The surface of acylphosphatase covered by this nanobody was largely helical, with a small hydrophobic patch bordered by charged and polar side chains.

Target sequence: MSYCRATIKCYGLVQGVGYRYYCNRSALAIGLTGWVKNCSDSTVELVVEGKRNNIEIILEELKIGPSSANVTKIDIKWGEYKNEFNGFEVRF

Starting nanobody: EVQLVESGGGLVQAGGSLRLSCVASGITISRRMMAWYRQPPGNERDWVATIRNRATVYADSVKGRFTVSRDNAKNTLYLQMNSLEPEDTATYYCWDLREAIWGQGTLVTVSS

Predicted complex (target, then binder):
Amino acid sequence: MSYCRATIKCYGLVQGVGYRYYCNRSALAIGLTGWVKNCSDSTVELVVEGKRNNIEIILEELKIGPSSANVTKIDIKWGEYKNEFNGFEVRF
Amino acid sequence: EVQLVESGGGLVQAGGSLRLSCVASGITISRRMMAWYRQPPGNERDWVATIRNRATVYADSVKGRFTVSRDNAKNTLYLQMNSLEPEDTATYYCWDLREAIWGQGTLVTVSS
């Protein structure tokens, strides 16, 4: 199981609906590190690092989101694992 | 209303086994991302295990000893706990990670 990095951008009704906190609790519960933030273009961006399979788990959850969200599209860019983070956090 | 009800806790000697159950209503757990957490006395809740579909992820402290599973027909999540140690003593909670809903918990006490 290889370690990977992903940059993820989430589109739709994803700000002001608890989406960042949903991302945070999901990432922590599958051992991913990184961060999530709101972007000025009304999207949500994540950078995650961890096992490839675990990143694939969170990608499936991100497509759904909590009931208050309406996710219309997710973009993902895979990258090289850097072991850059020691936890997962919500950035503002 | 979503409800999660944990059961199966009790007193068990070190080295023993116990199976916890979490019966859900108001949601269908079959494709939900569900987790077990535990709160040792006087401490914060710690993540134990996560299940989504057939994928499972475990905290290092429980790998090889605990198994998370579910029975979709009964809408029930399970945690099989083997080779229990006194440090496993905690109130155990199941958690719907999508909506951040959890139950009342079930107490597990492991005596030496």

All structures and binding effects were computed from modelled interfaces, not measured. Numbering is sequential along each chain, not an antibody scheme.

## Mutant 1: positions 33 and 97

The swaps p.Met33Leu/p.Leu97Asn replaced a CDR1 methionine lying against target Ser26, Ile30 and Glu61, and a CDR3 leucine that touched target Ala29 and made a backbone hydrogen bond to target Arg25. Predicted binding improved, and both were kept. Leu33 still met target Ile30 and Glu61, while Asn97 kept the backbone bond and hydrogen-bonded to target Ser26. An amide probably suited this polar spot, although neither swap was tested alone.

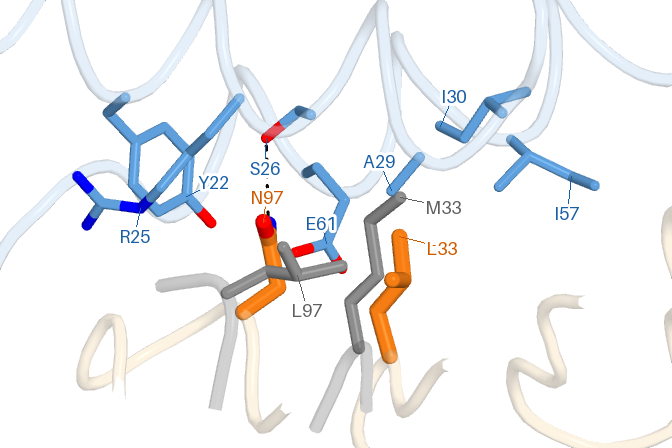
The p.Met33Leu/p.Leu97Asn swaps near target Arg25, Ser26, Ile30 and Glu61, with old side chains gray, new ones orange and target residues blue. Throughout, dashed lines are the polar contacts of just the one model drawn; a bond that most other predictions lack is treated as absent in the text.

## Mutant 2: positions 52 and 95

Before p.Arg52His/p.Trp95Glu, Arg52 in CDR2 lay along target Ile57 and Glu60 and salt-bridged Glu61, while binder Trp95 leaned on target Arg25. The mutant was predicted to be an inferior binder. His52 hydrogen-bonded to target Glu61, and Glu95 paired with target Arg25, apparently too little to repay the original salt bridge and aromatic packing.

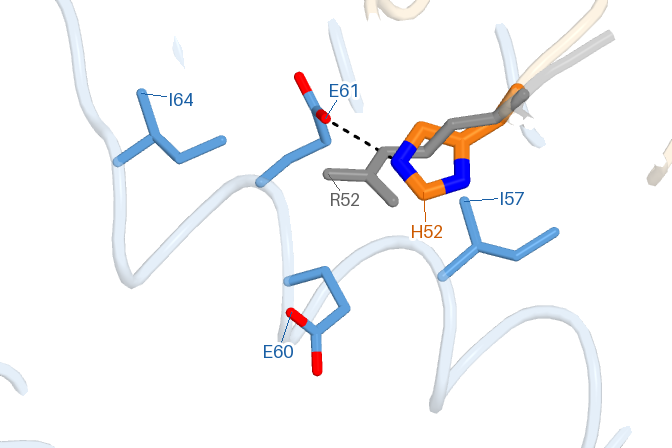
The p.Arg52His swap beside target Ile57, Glu60 and Glu61.

## Mutant 3: positions 50 and 52

With p.Thr50Trp/p.Arg52Leu, the same arginine changed alongside a threonine that hydrogen-bonded to the backbone of target Ala29. Modelled engagement fell far below the best design so far. No reliable pose emerged, so crowding by tryptophan remained a guess.

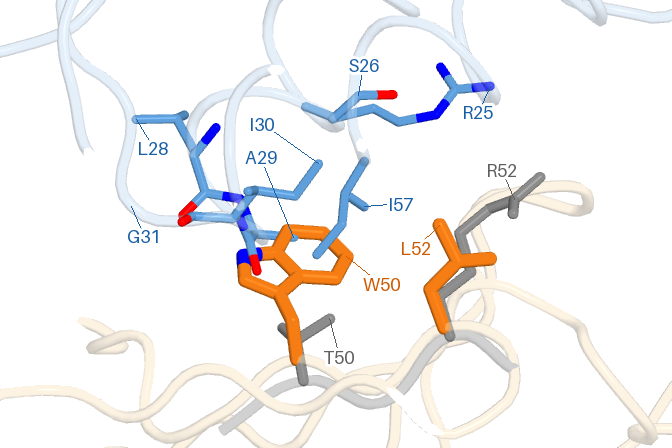
The p.Thr50Trp/p.Arg52Leu swaps laid onto the earlier pose, near target Ala29, Ile30 and Ile57.

## Mutant 4: positions 30, 52, 53 and 100

In p.Ser30Glu/p.Arg52Leu/p.Asn53Gly/p.Ala100Asn, binder Ser30 and Asn53 had no steady contacts, Arg52 paired with target Glu61, and Ala100 touched target Arg25. Predicted binding was roughly preserved, and the swaps were not kept. Leu52 only grazed the target, but binder Asn97 gained hydrogen bonds to target Arg25 and Glu61, perhaps offsetting the lost salt bridge.

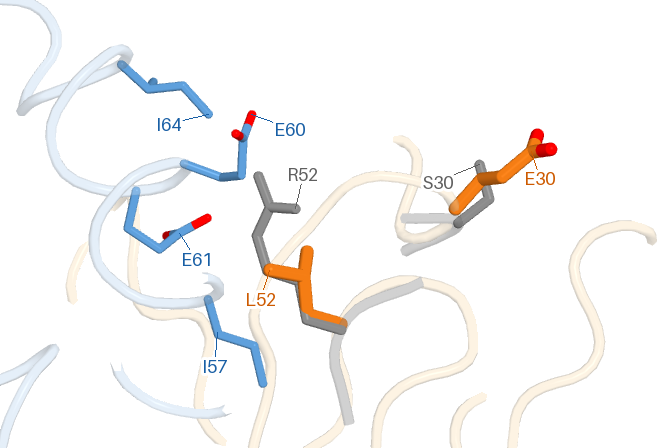
The p.Ser30Glu/p.Arg52Leu swaps, with target Ile57, Glu60 and Glu61.

## Mutant 5: positions 33, 52, 55 and 97

The swaps p.Leu33Phe/p.Arg52Phe/p.Ala55Glu/p.Asn97Gln altered residues contacting target Ile30, Glu61, Ile57 and Ser26, respectively. The model predicted a far inferior binder and could not place it confidently. Added bulk may have been responsible, but no contacts were available to show it.

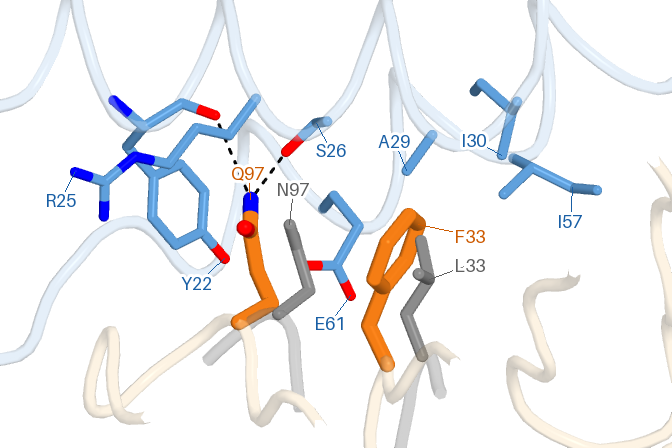
The p.Leu33Phe/p.Asn97Gln swaps near target Ser26, Ile30 and Glu61.

## Mutant 6: positions 55 and 100

The alanines replaced in p.Ala55Asn/p.Ala100Asn rested on target Ile57 and Arg25, respectively. Computed engagement improved on the best design so far, and both swaps were carried forward. The asparagines kept those contacts, binder Trp95 reached target Ala29, and binder Asn97 added hydrogen bonds to target Arg25 and Glu61. Mutant 4 shared these gains and p.Ala100Asn, hinting that this swap helped seat CDR3.

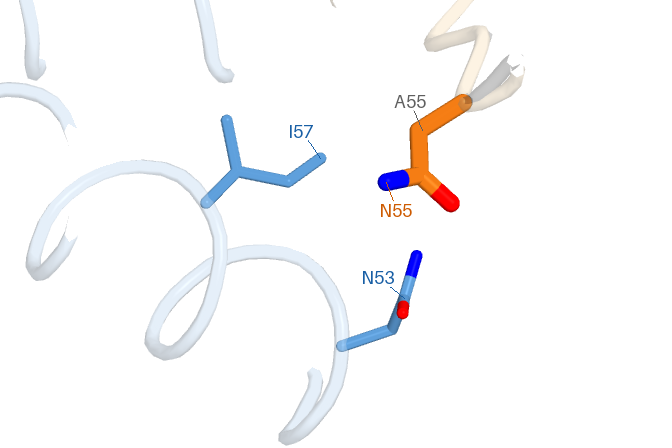
The p.Ala55Asn swap beside target Asn53 and Ile57.

## Mutant 7: positions 28 and 54

Neither residue changed by p.Thr28Asn/p.Arg54Ser had a steady target contact. Binding was predicted to be about the same, and the swaps were dropped. Their replacements also found no partners, which probably explained the result.

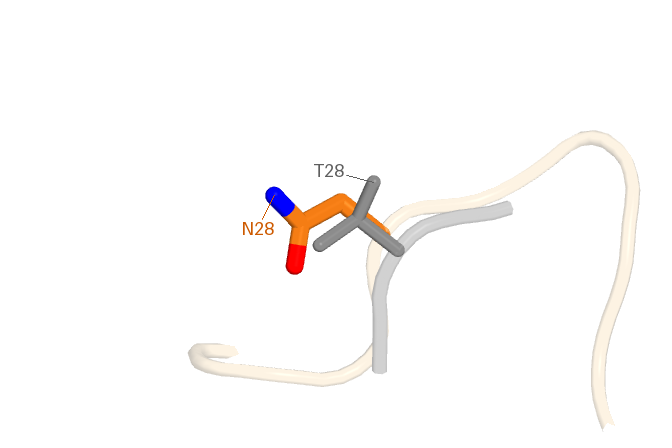
The p.Thr28Asn swap, with no target residue close enough to draw.

## Mutant 8: positions 52 and 100

The pair p.Arg52Val/p.Asn100Glu replaced the arginine bridging to target Glu61 and the asparagine against target Arg25. With these installed, the nanobody was a poorer predicted binder. Glu100 formed a salt bridge with target Arg25, but Val52 touched only target Ile57. Losing the arginine's contacts probably outweighed the new charge pair.

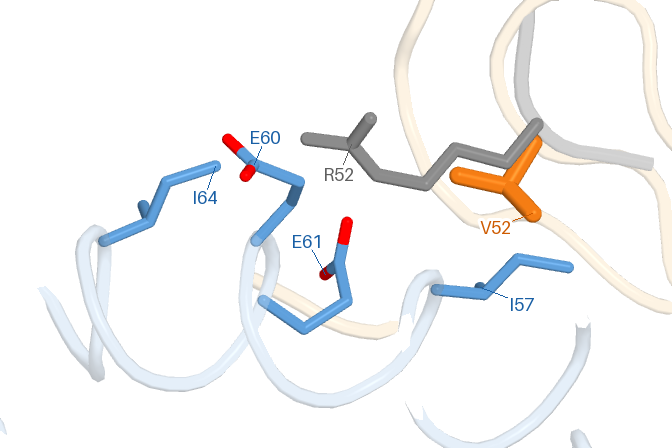
The p.Arg52Val swap near target Ile57, Glu60 and Glu61.

## Mutant 9: positions 57 and 100

Before p.Val57Ala/p.Asn100Arg, the valine sat against target Asn54 and the asparagine against target Arg25. Modelled engagement dropped sharply. Ala57 scarcely reached the target, Arg100 put a positive charge beside target Arg25, and binder Asn97 lost a hydrogen bond to that residue. Repulsion and thinner packing could both have contributed.

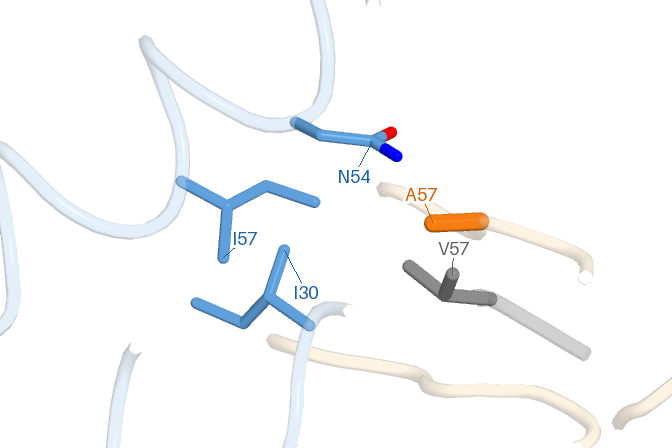
The p.Val57Ala swap near target Ile30, Asn54 and Ile57.

## Mutant 10: positions 28 and 53

The swaps p.Thr28Asn/p.Asn53Arg involved binder residues without lasting target contacts. Expected binding was essentially preserved, and neither was kept. The new side chains likewise made none, and although binder Arg52 slipped off target Ile57, that apparently mattered little.

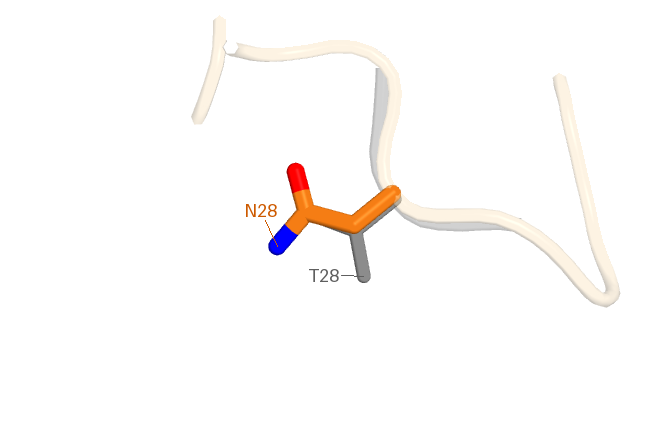
The p.Thr28Asn swap, with no target residue within drawing distance.

## Mutant 11: positions 33, 50, 97 and 100

In p.Leu33Val/p.Thr50Ala/p.Asn97Asp/p.Asn100Phe, the outgoing residues supplied packing against target Ile30 and Arg25 and hydrogen bonds to target Ala29, Arg25, Ser26 and Glu61. The prediction was a much poorer binder, with no dependable pose. Asp97 might have repelled target Glu61, and Ala50 lacked a hydroxyl, but the causes could not be separated.

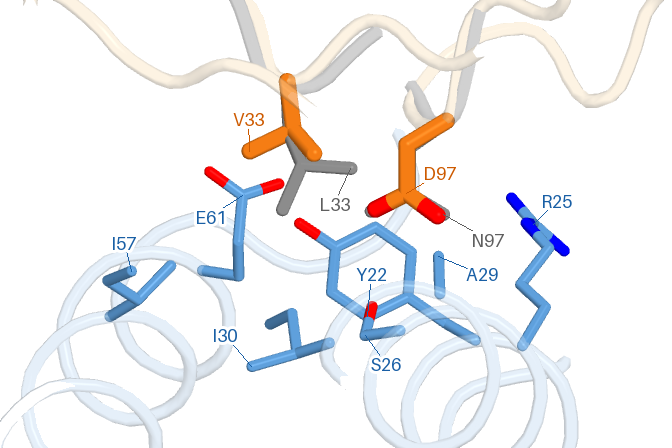
The p.Leu33Val/p.Asn97Asp swaps laid onto the earlier pose, near target Arg25, Ser26, Ile30 and Glu61.

## Mutant 12: positions 50, 55, 97 and 98

The set p.Thr50Arg/p.Asn55His/p.Asn97Arg/p.Arg98Lys changed residues touching target Ala29, Ile57, Ser26 and Ile64, respectively. Computed engagement was greatly reduced, and the complex had no trustworthy arrangement. Long arginines may not have fitted where short polar groups had bonded.

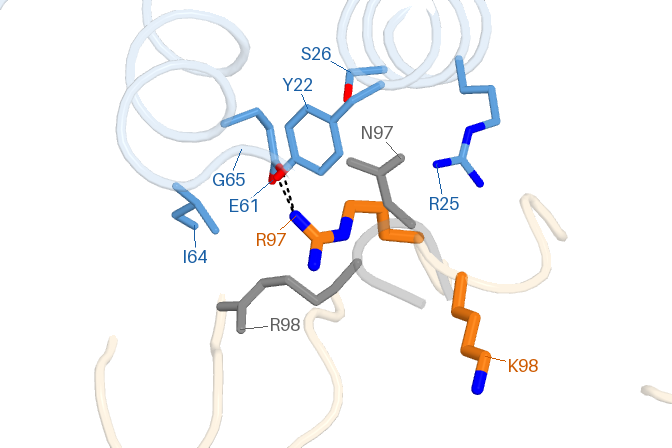
The p.Asn97Arg/p.Arg98Lys swaps near target Arg25, Ser26, Glu61 and Ile64.

## Mutant 13: positions 50, 52, 55 and 98

The residues replaced in p.Thr50Ser/p.Arg52Val/p.Asn55Arg/p.Arg98Asn contacted target Ala29, Glu61, Ile57 and Ile64, respectively. Predicted binding was severely impaired. Ser50 kept the bond to target Ala29 and Arg55 paired with target Glu56, but Val52 could not salt-bridge. Asn98 only brushed the surface, losing the packing on target Ile64 and a backbone bond to target Arg25. Removing both original arginines was the likely cost.

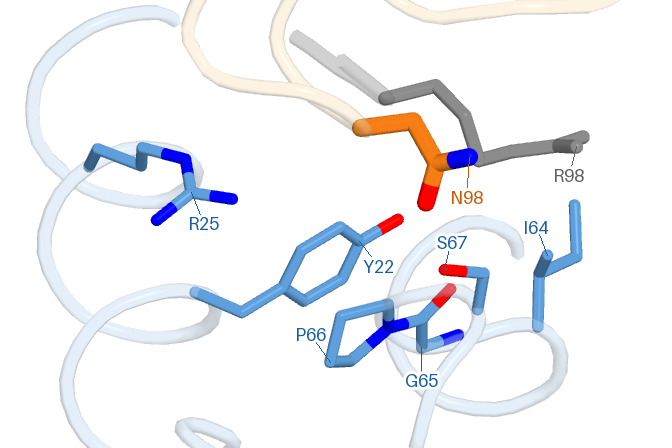
The p.Arg98Asn swap near target Tyr22, Arg25 and Ile64.

## Mutant 14: positions 50, 52, 95 and 97

The swaps p.Thr50Arg/p.Arg52Lys/p.Trp95Val/p.Asn97Ser replaced residues that together engaged target Arg25, Ser26, Ala29 and Glu61. The mutant was modelled as a far weaker binder. Without a credible pose, contacts could not explain the loss.

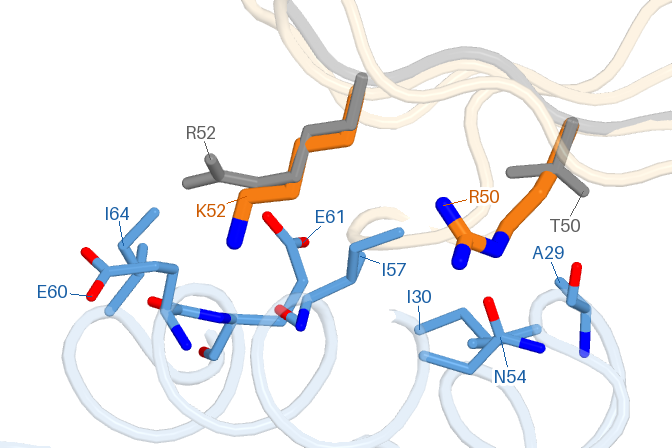
The p.Thr50Arg/p.Arg52Lys swaps laid onto the earlier pose, near target Ala29, Ile30 and Glu61.

## Mutant 15: positions 28, 34, 99 and 100

Of the residues changed by p.Thr28Asn/p.Met34Thr/p.Glu99Lys/p.Asn100Asp, only Asn100 steadily touched the target, at Arg25. Predicted engagement surpassed the best design so far, and all four swaps were kept. Asp100 added a salt bridge to target Arg25, and framework Trp47 regained packing against target Ile30 and Gly31. The charge pair, this time with binder Arg52 intact, was a plausible cause, though it was not isolated.

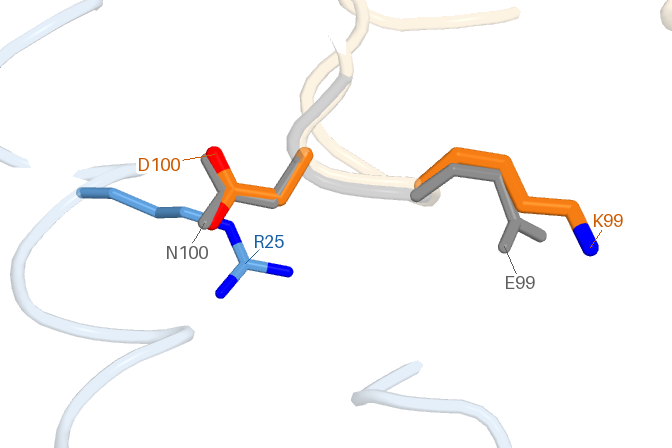
The p.Glu99Lys/p.Asn100Asp swaps with target Arg25.

## Mutant 16: positions 97 and 100

The swaps p.Asn97Leu/p.Asp100Ala restored starting residues where the asparagine bonded to target Arg25, Ser26 and Glu61 and the aspartate paired with target Arg25. Predicted binding was greatly impaired. Leu97 packed without hydrogen bonds, and Ala100 hardly reached target Arg25, suggesting that these polar interactions together mattered more than hydrophobic contact.

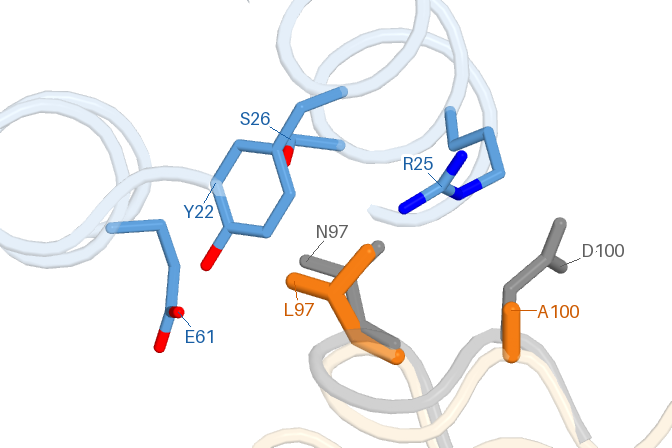
The p.Asn97Leu/p.Asp100Ala swaps near target Tyr22, Arg25, Ser26 and Glu61.

## The resulting design

Mutant 15 was the best overall, predicted to bind far better than the start, and carried p.Thr28Asn/p.Met33Leu/p.Met34Thr/p.Ala55Asn/p.Leu97Asn/p.Glu99Lys/p.Ala100Asp.

Final sequence: EVQLVESGGGLVQAGGSLRLSCVASGINISRRLTAWYRQPPGNERDWVATIRNRNTVYADSVKGRFTVSRDNAKNTLYLQMNSLEPEDTATYYCWDNRKDIWGQGTLVTVSS

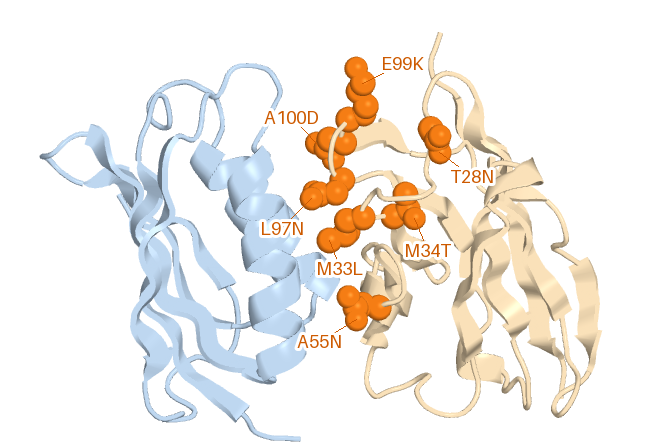
The whole final complex, with the target pale blue, the binder pale orange and side chains differing from the start as orange spheres.

The predictions favored a binder that complemented the target's Arg25 and Glu61: a short amide at 97 bonding to both, aspartate at 100 facing the arginine, and arginine at 52 facing the glutamate. Around these, binder Leu33, Trp47 and Trp95 covered target Ala29 and Ile30, a small hydroxyl side chain at 50 bonded to the target backbone, and Asn55, Val57 and Arg98 rested on target Ile57, Asn54 and Ile64.

They disfavored positive charge at binder position 100, bulky residues at 50, and replacement of Trp95, Asn97, Arg98 or, usually, Arg52. Swaps at binder positions 28, 53 and 54 made little predicted difference. Because every mutant combined swaps, each preference for a single position remained an inference.